Biochemist: A tryptophan sits on one strand of the site on our target, a DOMON domain-containing protein from Cyanophyceae. The binder is a nanobody, numbered sequentially rather than by an antibody scheme.

The target is: MAKKVVGIHLVCRQRLRVEELGNGKFKSGHWKIAESSANTAQYLALHESKNQPSYKQGIIEKWERSSERPDRIIFYVKATDEQKEWVGGGTGEKGYLWSDE

The starting binder is: QVQLQESGGGLVQPGGSLRLSCAASGFSIDNYRLSWVRQAPGEGREWVSAIVVVVNLIYYADSVKGRFTIARDNVKNTLYLLMDSLKSDDTAVYYCARRDGMESGLPVYSIWGQGTQVTVSS

The predicted pose of the binder on its target:
């Protein structure tokens, strides 16, 4: 079975890549994420560090390419209240929750 | 074949309650975002609620927050919308929809049920 990315967890220190949009929405970018992952991802979770629960999380509504860094993506997110624990065993500051299709 | 089937709609007085069901077949609800969407006559579609089932991440529109509850039964592969404190403004056809992901950053919803009518009227 092919797996797809369902959730994206990112280390986003000091809220440097978070912009509030009002009405319970925020955006977060300029992230280097493969389009295939971004197109299947359902939620985004932003963490100060891997060992802390997310401080900002929500359901991804859409994404767009960064005009400043065309290889990067900006996510548009409806914020939700439930914090998420870090997911992913890699060494980088990106973690993915995968599921079967 | 992939299907969603809604049921549970009906006529109810203001202040009443209904439970809508959305039975999924041909795929596991665990693997998808599922949404309740409503459309009143002559109006656009309104996102009522959504769930990312595998992680139980839930969203409600401000218009229904506190009154509606999304729920699921993974064994029956079924999504529910529990509607309390119904108002005339809640009158609409209610659909469940599966999000198939995105194309070029925009969401794709190719799997929809046929809808169930909810009418709130005295």
């Amino acid at each position: 079975m092919a797996k797809k990315v369902v959730g994206i967890h990112l280390v986003c220190r000091q809220r440097l890549r978070v912009e509030e949009l009002g009405n319970g929405k925020f955006k977060s970018g300029h992230w280097k994420i493969a389009e295939s992952s971004a197109n299947t991802a359902q939620y985004l979770a932003l963490h100060e560090s891997k060992n802390q629960p997310s401080y900002k999380q929500g359901i991804i509504e859409k994404w767009e390419r960064s005009s400043e860094r065309p290889d990067r993506i900006i996510f548009y997110v409806k914020a939700t209240d439930e914090q998420k624990e870090w997911v992913g065993g890699g060494t980088g500051e990106k973690g993915y929750l995968w599921s079967d299709e | 074949q992939v299907q969603l089937q809604e049921s549970g709609g009906g006529l109810v007085q203001p202040g009443g309650s209904l439970r809508l069901s959305c039975a999924a077949s041909g795929f596991s609800i665990d693997n998808y975002r599922l949404s309740w969407v409503r459309q009143a006559p002559g109006e656009g579609r309104e996102w009522v609620s959504a769930i990312v089932v595998v992680v139980n991440l839930i969203y409600y529109a401000d218009s229904v927050k506190g009154r509606f509850t999304i729920a699921r039964d993974n064994v029956k592969n079924t999504l529910y919308l529990l509607m309390d404190s119904l108002k005339s403004d809640d009158t609409a056809v209610y659909y469940c929809a599966r999000r198939d992901g995105m194309e070029s950053g925009l969401p794709v919803y190719s799997i929809w049920g046929q809808g169930t009518q909810v009418t709130v009227s005295s």

Structural biologist: That tryptophan is W63. Every structure here is modelled, and every verdict on binding is a prediction from those models, not a measurement.

Biochemist: The first step is G105R, in the binder's CDR3. The glycine makes a backbone-to-backbone hydrogen bond with target W63. Could this substitution weaken the interaction?

Structural biologist: Yes, it is predicted to weaken it greatly. No reliable pose emerges, so I can only infer that this close backbone approach suits a residue with no side chain. The starting design remains the parent, the best so far, on which each step builds.

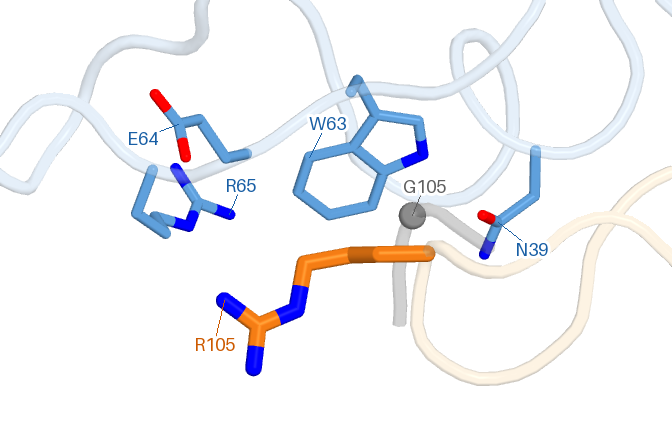
G105R is shown near target N39, W63, E64 and R65, with the old residue gray, the new one orange and the target's residues blue. Throughout, dashed lines are the polar contacts of just the one model drawn; the text counts only contacts that most of the models share.

Biochemist: Binder M102 pairs its backbone with that of target N39 and lies against N39, K62 and W63. Would M102H outcompete the parent?

Structural biologist: No, it is expected to lose. Its placement is too uncertain to read contacts from. Perhaps a rigid, polar ring cannot follow the surface as flexible methionine does.

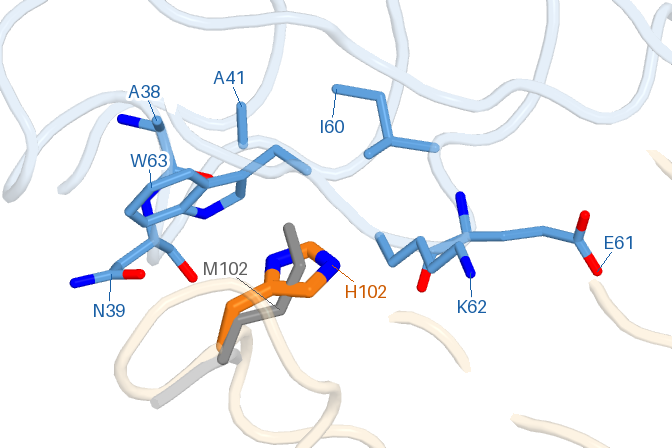
M102H is shown with target N39, I60, K62 and W63.

Biochemist: G105S puts a small side chain on the glycine that bonds to target W63. Is that better, worse or equivalent?

Structural biologist: A worse binder, by prediction. Again there is no trustworthy pose, but the result suggests that even serine takes up too much room or restricts the loop.

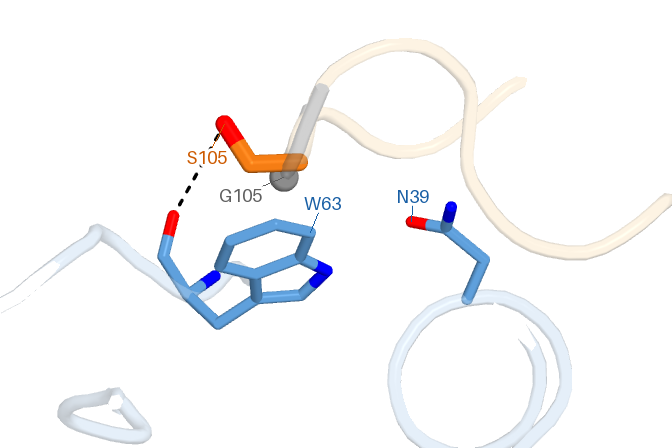
G105S is shown beside target N39 and W63.

Biochemist: Binder S104 only grazes target N39 and W63. Is the S104K version a better binder than the parent?

Structural biologist: No, they are computed to be on par. Lysine brushes the same residues just as lightly, so its charge probably finds no partner. The parent keeps serine.

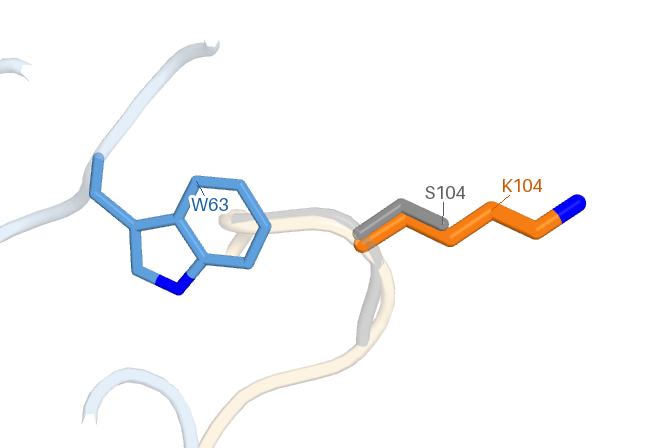
S104K is shown beside target W63.

Biochemist: In CDR2, L57 rests against target Y43, I59, T80 and K84. What happens to affinity with L57I?

Structural biologist: Predicted affinity rises, and this becomes the parent. Isoleucine still meets Y43, I59 and K84, but the T80 contact goes, as does binder V55's backbone hydrogen bond to target K84. Those losses don't explain a gain; possibly branching nearer the backbone suits this largely nonpolar patch.

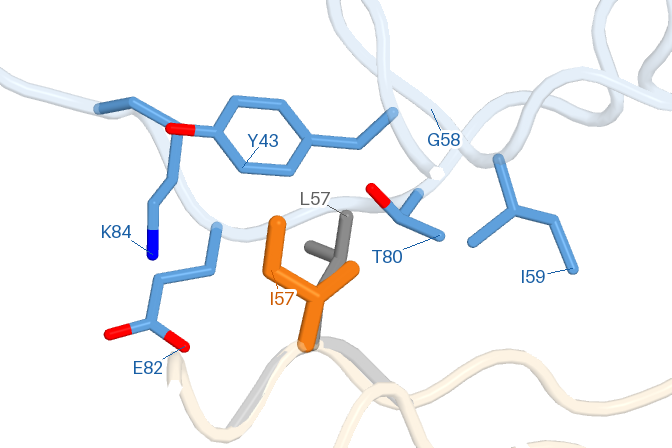
L57I is shown among target Y43, I59, T80 and K84.

Biochemist: P107 in CDR3 has only glancing contact with target E61 and K62. Could P107K weaken the interaction?

Structural biologist: Yes, severely, according to the prediction, and no dependable pose is found. Proline restricts the backbone, so it may hold CDR3 in shape. A lysine might also be repelled by target K62.

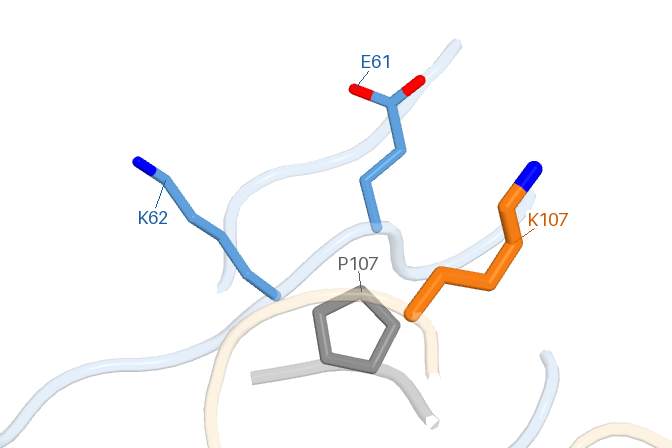
P107K is shown near target E61 and K62.

Biochemist: R33 in CDR1 hydrogen-bonds to the backbones of target Q42 and I60 and to the Q42 side chain, and leans on I59. Would R33L outcompete the parent?

Structural biologist: Yes, by a wide predicted margin, so it joins L57I in the parent. Leucine nestles against target Q42 and I59, and its backbone bonds to Q42. Binder N31 gains a backbone bond to Q42 too, binder V55 regains its bond to target K84, and binder M102 reaches target I60, although binder Y59 leaves target I59. A compact nonpolar residue probably fits here without the cost of burying a charge.

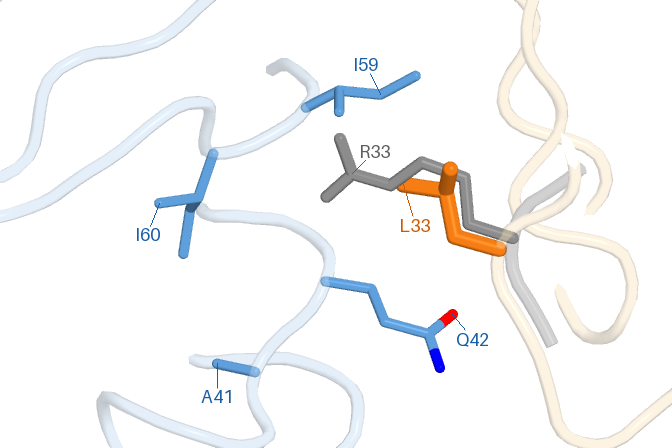
R33L is shown with target A41, Q42, I59 and I60.

Biochemist: Binder I58 hardly reaches target T80. How does I58T rate: better, worse or equivalent?

Structural biologist: Equivalent in the prediction, so it isn't kept. Threonine is equally marginal to T80, and binder L106 picks up contact with target K62 without evident benefit. Position 58 seems to lie outside the working interface.

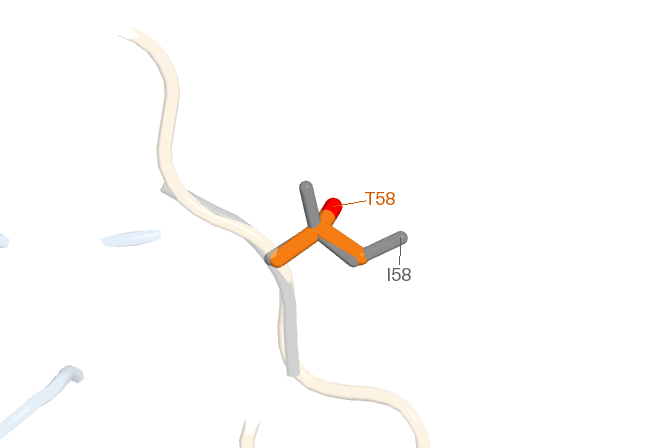
I58T is shown with no target residue close enough to draw.

Biochemist: R99 in CDR3 donates a hydrogen bond to the backbone of target I60. Does R99Q make a better binder?

Structural biologist: No, the two are predicted to be level, and arginine stays. Glutamine has no lasting target contact. Binder N31 and L33 lose their backbone bonds to target Q42, and binder I57 leaves target I59, while binder L106 meets target K62. The contacts don't explain why those losses cost so little.

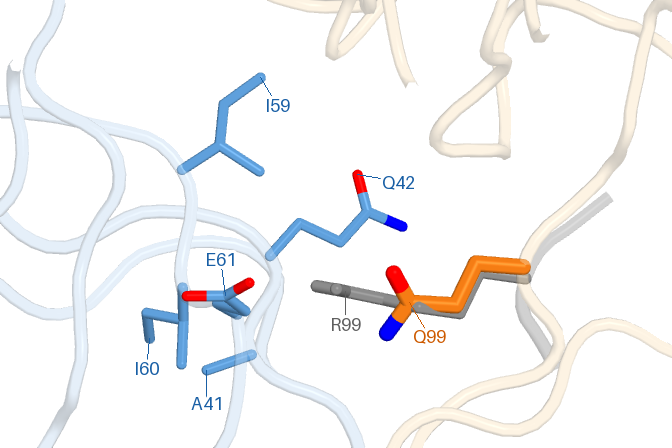
R99Q is shown near target Q42, I59, I60 and E61.

Biochemist: What happens to affinity when G105L replaces the glycine paired with target W63's backbone?

Structural biologist: Modelled affinity falls. Leucine keeps that hydrogen bond and even adds packing against target W63 and E64. Since arginine and serine also lose, I suspect the loop needs a conformation that glycine adopts most easily.

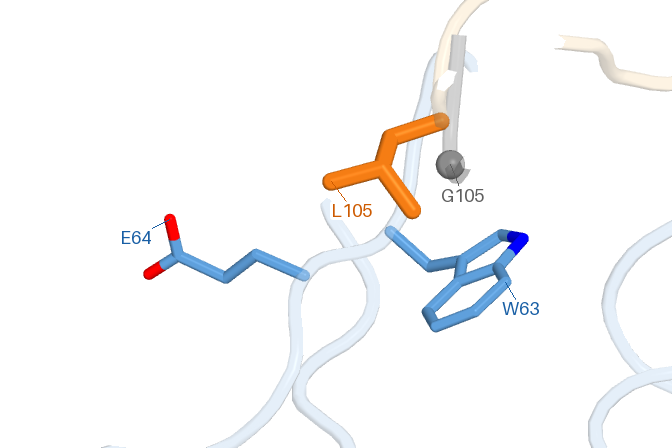
G105L is shown beside target W63 and E64.

Biochemist: Binder E103 just skims target N39. Could removing its charge with E103Q weaken the interaction?

Structural biologist: Unlikely; binding is expected to stay similar. Glutamine also skims N39, and binder L106 again meets target K62. The charge appears to matter little here, and the parent is unchanged.

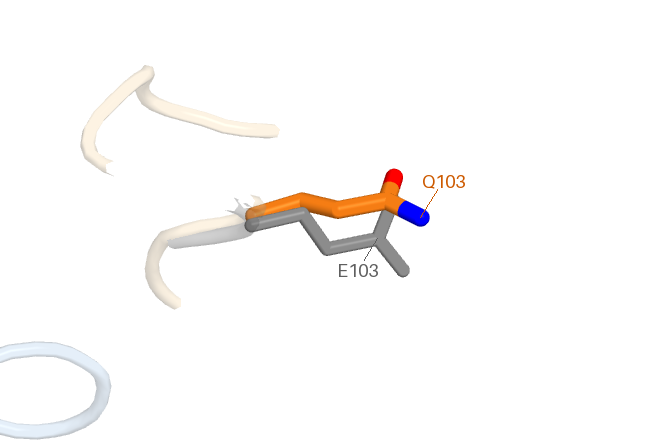
E103Q is shown with no target residue within drawing distance.

Biochemist: Binder L33 sits against target Q42 and I59, with its backbone bonded to Q42. Would L33W outcompete the parent?

Structural biologist: No, it is predicted to lose badly. Tryptophan retains only the I59 contact, and binder N31 also loses its backbone bond to target Q42. The bulky ring probably pushes CDR1 out of place. Taken with arginine, this suggests that size matters here as well as nonpolar character.

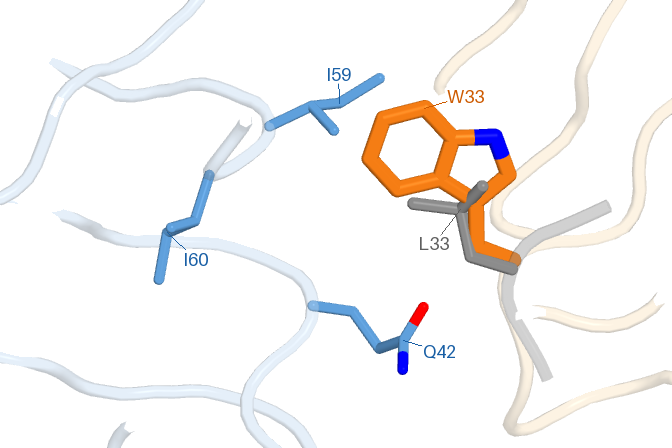
L33W is shown with target Q42, I59 and I60.

Biochemist: V52 in CDR2 also touches target Q42 and I59. Is V52F better, worse or equivalent?

Structural biologist: Worse, as modelled. Phenylalanine contacts target V6, Q42 and Y43. Binder N56 and R99 gain hydrogen bonds to target E82 and Q42 respectively, and binder Y59 meets target I59. However, the backbone bonds from binder N31 to target K4 and Q42, and from binder L33 to Q42, disappear. Accommodating the ring seems to cost CDR1 more than the new contacts repay.

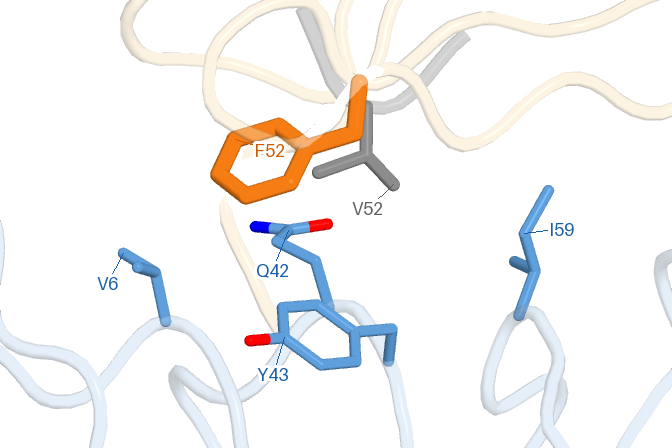
V52F is shown among target V6, Q42, Y43 and I59.

Biochemist: G101 in CDR3 makes scant contact with target N39. Is the G101K version a better binder than the parent?

Structural biologist: Yes, it is the better binder in the prediction, and it becomes the parent. Lysine lies against target T40, in a helix, while binder N31 gains a hydrogen bond to target S99 and contact with D100. No salt bridge appears, so the benefit may come from lysine's long hydrocarbon stem and a small adjustment in how the binder sits.

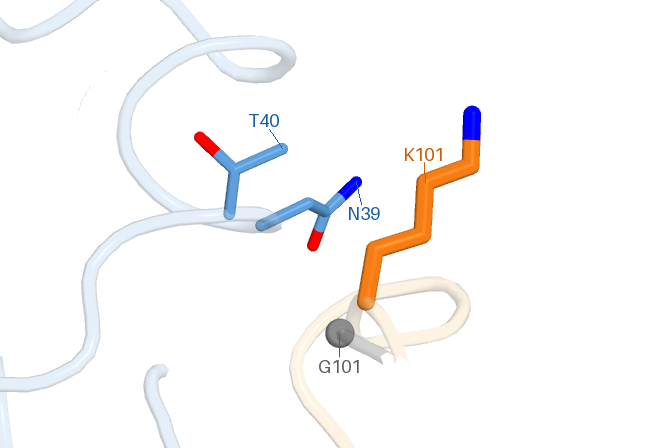
G101K is shown beside target N39 and T40.

Biochemist: Binder I58 is still only just in reach of target T80. What does I58L do to affinity?

Structural biologist: Computed affinity holds steady, and isoleucine stays. Leucine scarcely meets T80 either. As with threonine, the side chain is probably too peripheral to matter.

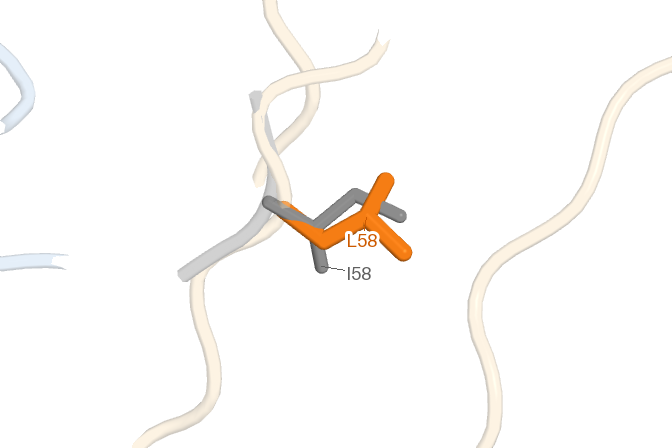
I58L is shown without target residues, none being near enough.

Biochemist: V55 in CDR2 presses on target Y43, and its backbone bonds to target K84. Could V55L weaken the interaction?

Structural biologist: Yes, weaker binding is expected. Leucine keeps Y43 and reaches target L97, but the K84 bond goes, and binder N31 loses its hydrogen bonds to target K4, Q42 and S99. The longer side chain may prop the surfaces apart.

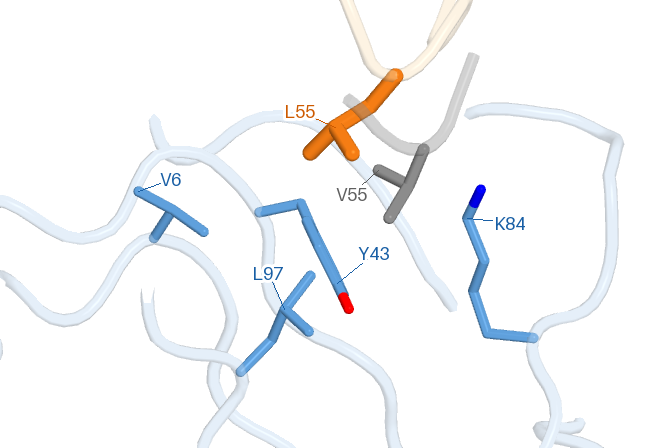
V55L is shown among target V6, Y43, K84 and L97.

Biochemist: Binder M102 now lies against target N39, I60 and K62, still pairing backbones with N39. Would M102P outcompete the parent?

Structural biologist: No, the prediction puts it far behind. Proline touches only N39 and loses the backbone bond. Binder N31 also loses its bonds to target K4, Q42 and S99, though it now rests against S99, and binder R99 bonds to target Q42. Proline has no amide hydrogen to donate, but histidine has one and also loses, so methionine's flexible reach probably matters too.

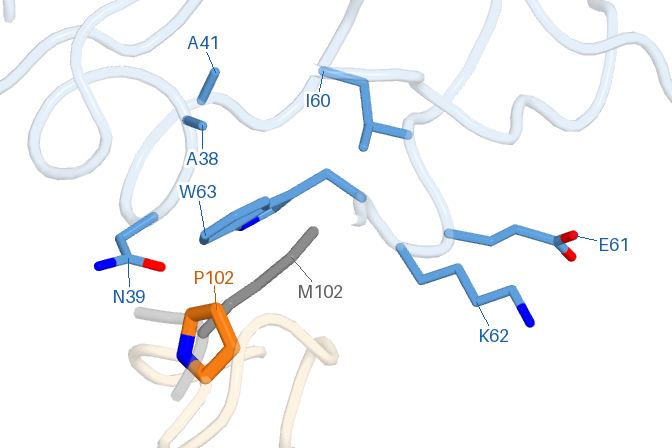
M102P is shown with target N39, I60, K62 and W63.

Biochemist: Which design ranks highest overall?

Structural biologist: The one carrying R33L+L57I+G101K. It is predicted to bind far better than the start, and its interface is modelled with confidence.

Its sequence is: QVQLQESGGGLVQPGGSLRLSCAASGFSIDNYLLSWVRQAPGEGREWVSAIVVVVNIIYYADSVKGRFTIARDNVKNTLYLLMDSLKSDDTAVYYCARRDKMESGLPVYSIWGQGTQVTVSS

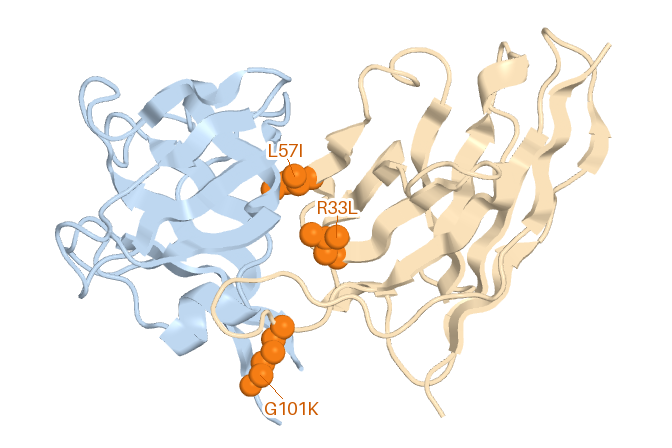
The whole final complex is shown with the target pale blue, the binder pale orange and the side chains of R33L+L57I+G101K as orange spheres.

Biochemist: What does this target want from a binder?

Structural biologist: The predictions favor compact nonpolar side chains over target Q42, Y43 and I59: leucine at binder position 33, valines at 52 and 55, and isoleucine at 57. Larger replacements at 33, 52 and 55 rank lower, and each disrupts hydrogen bonding by binder N31, which in the best design reaches target K4, Q42 and S99.

In CDR3, they favor lysine at 101 against target T40, flexible methionine at 102 with its backbone paired to target N39, glycine at 105 against the backbone of target W63, and proline at 107. Binder positions 58, 99, 103 and 104 tolerate the substitutions tried but gain nothing. The changes to avoid are extra bulk in the nonpolar patch, a ring at 102, a side chain at 105, and lysine in place of P107, however little that proline touches the target.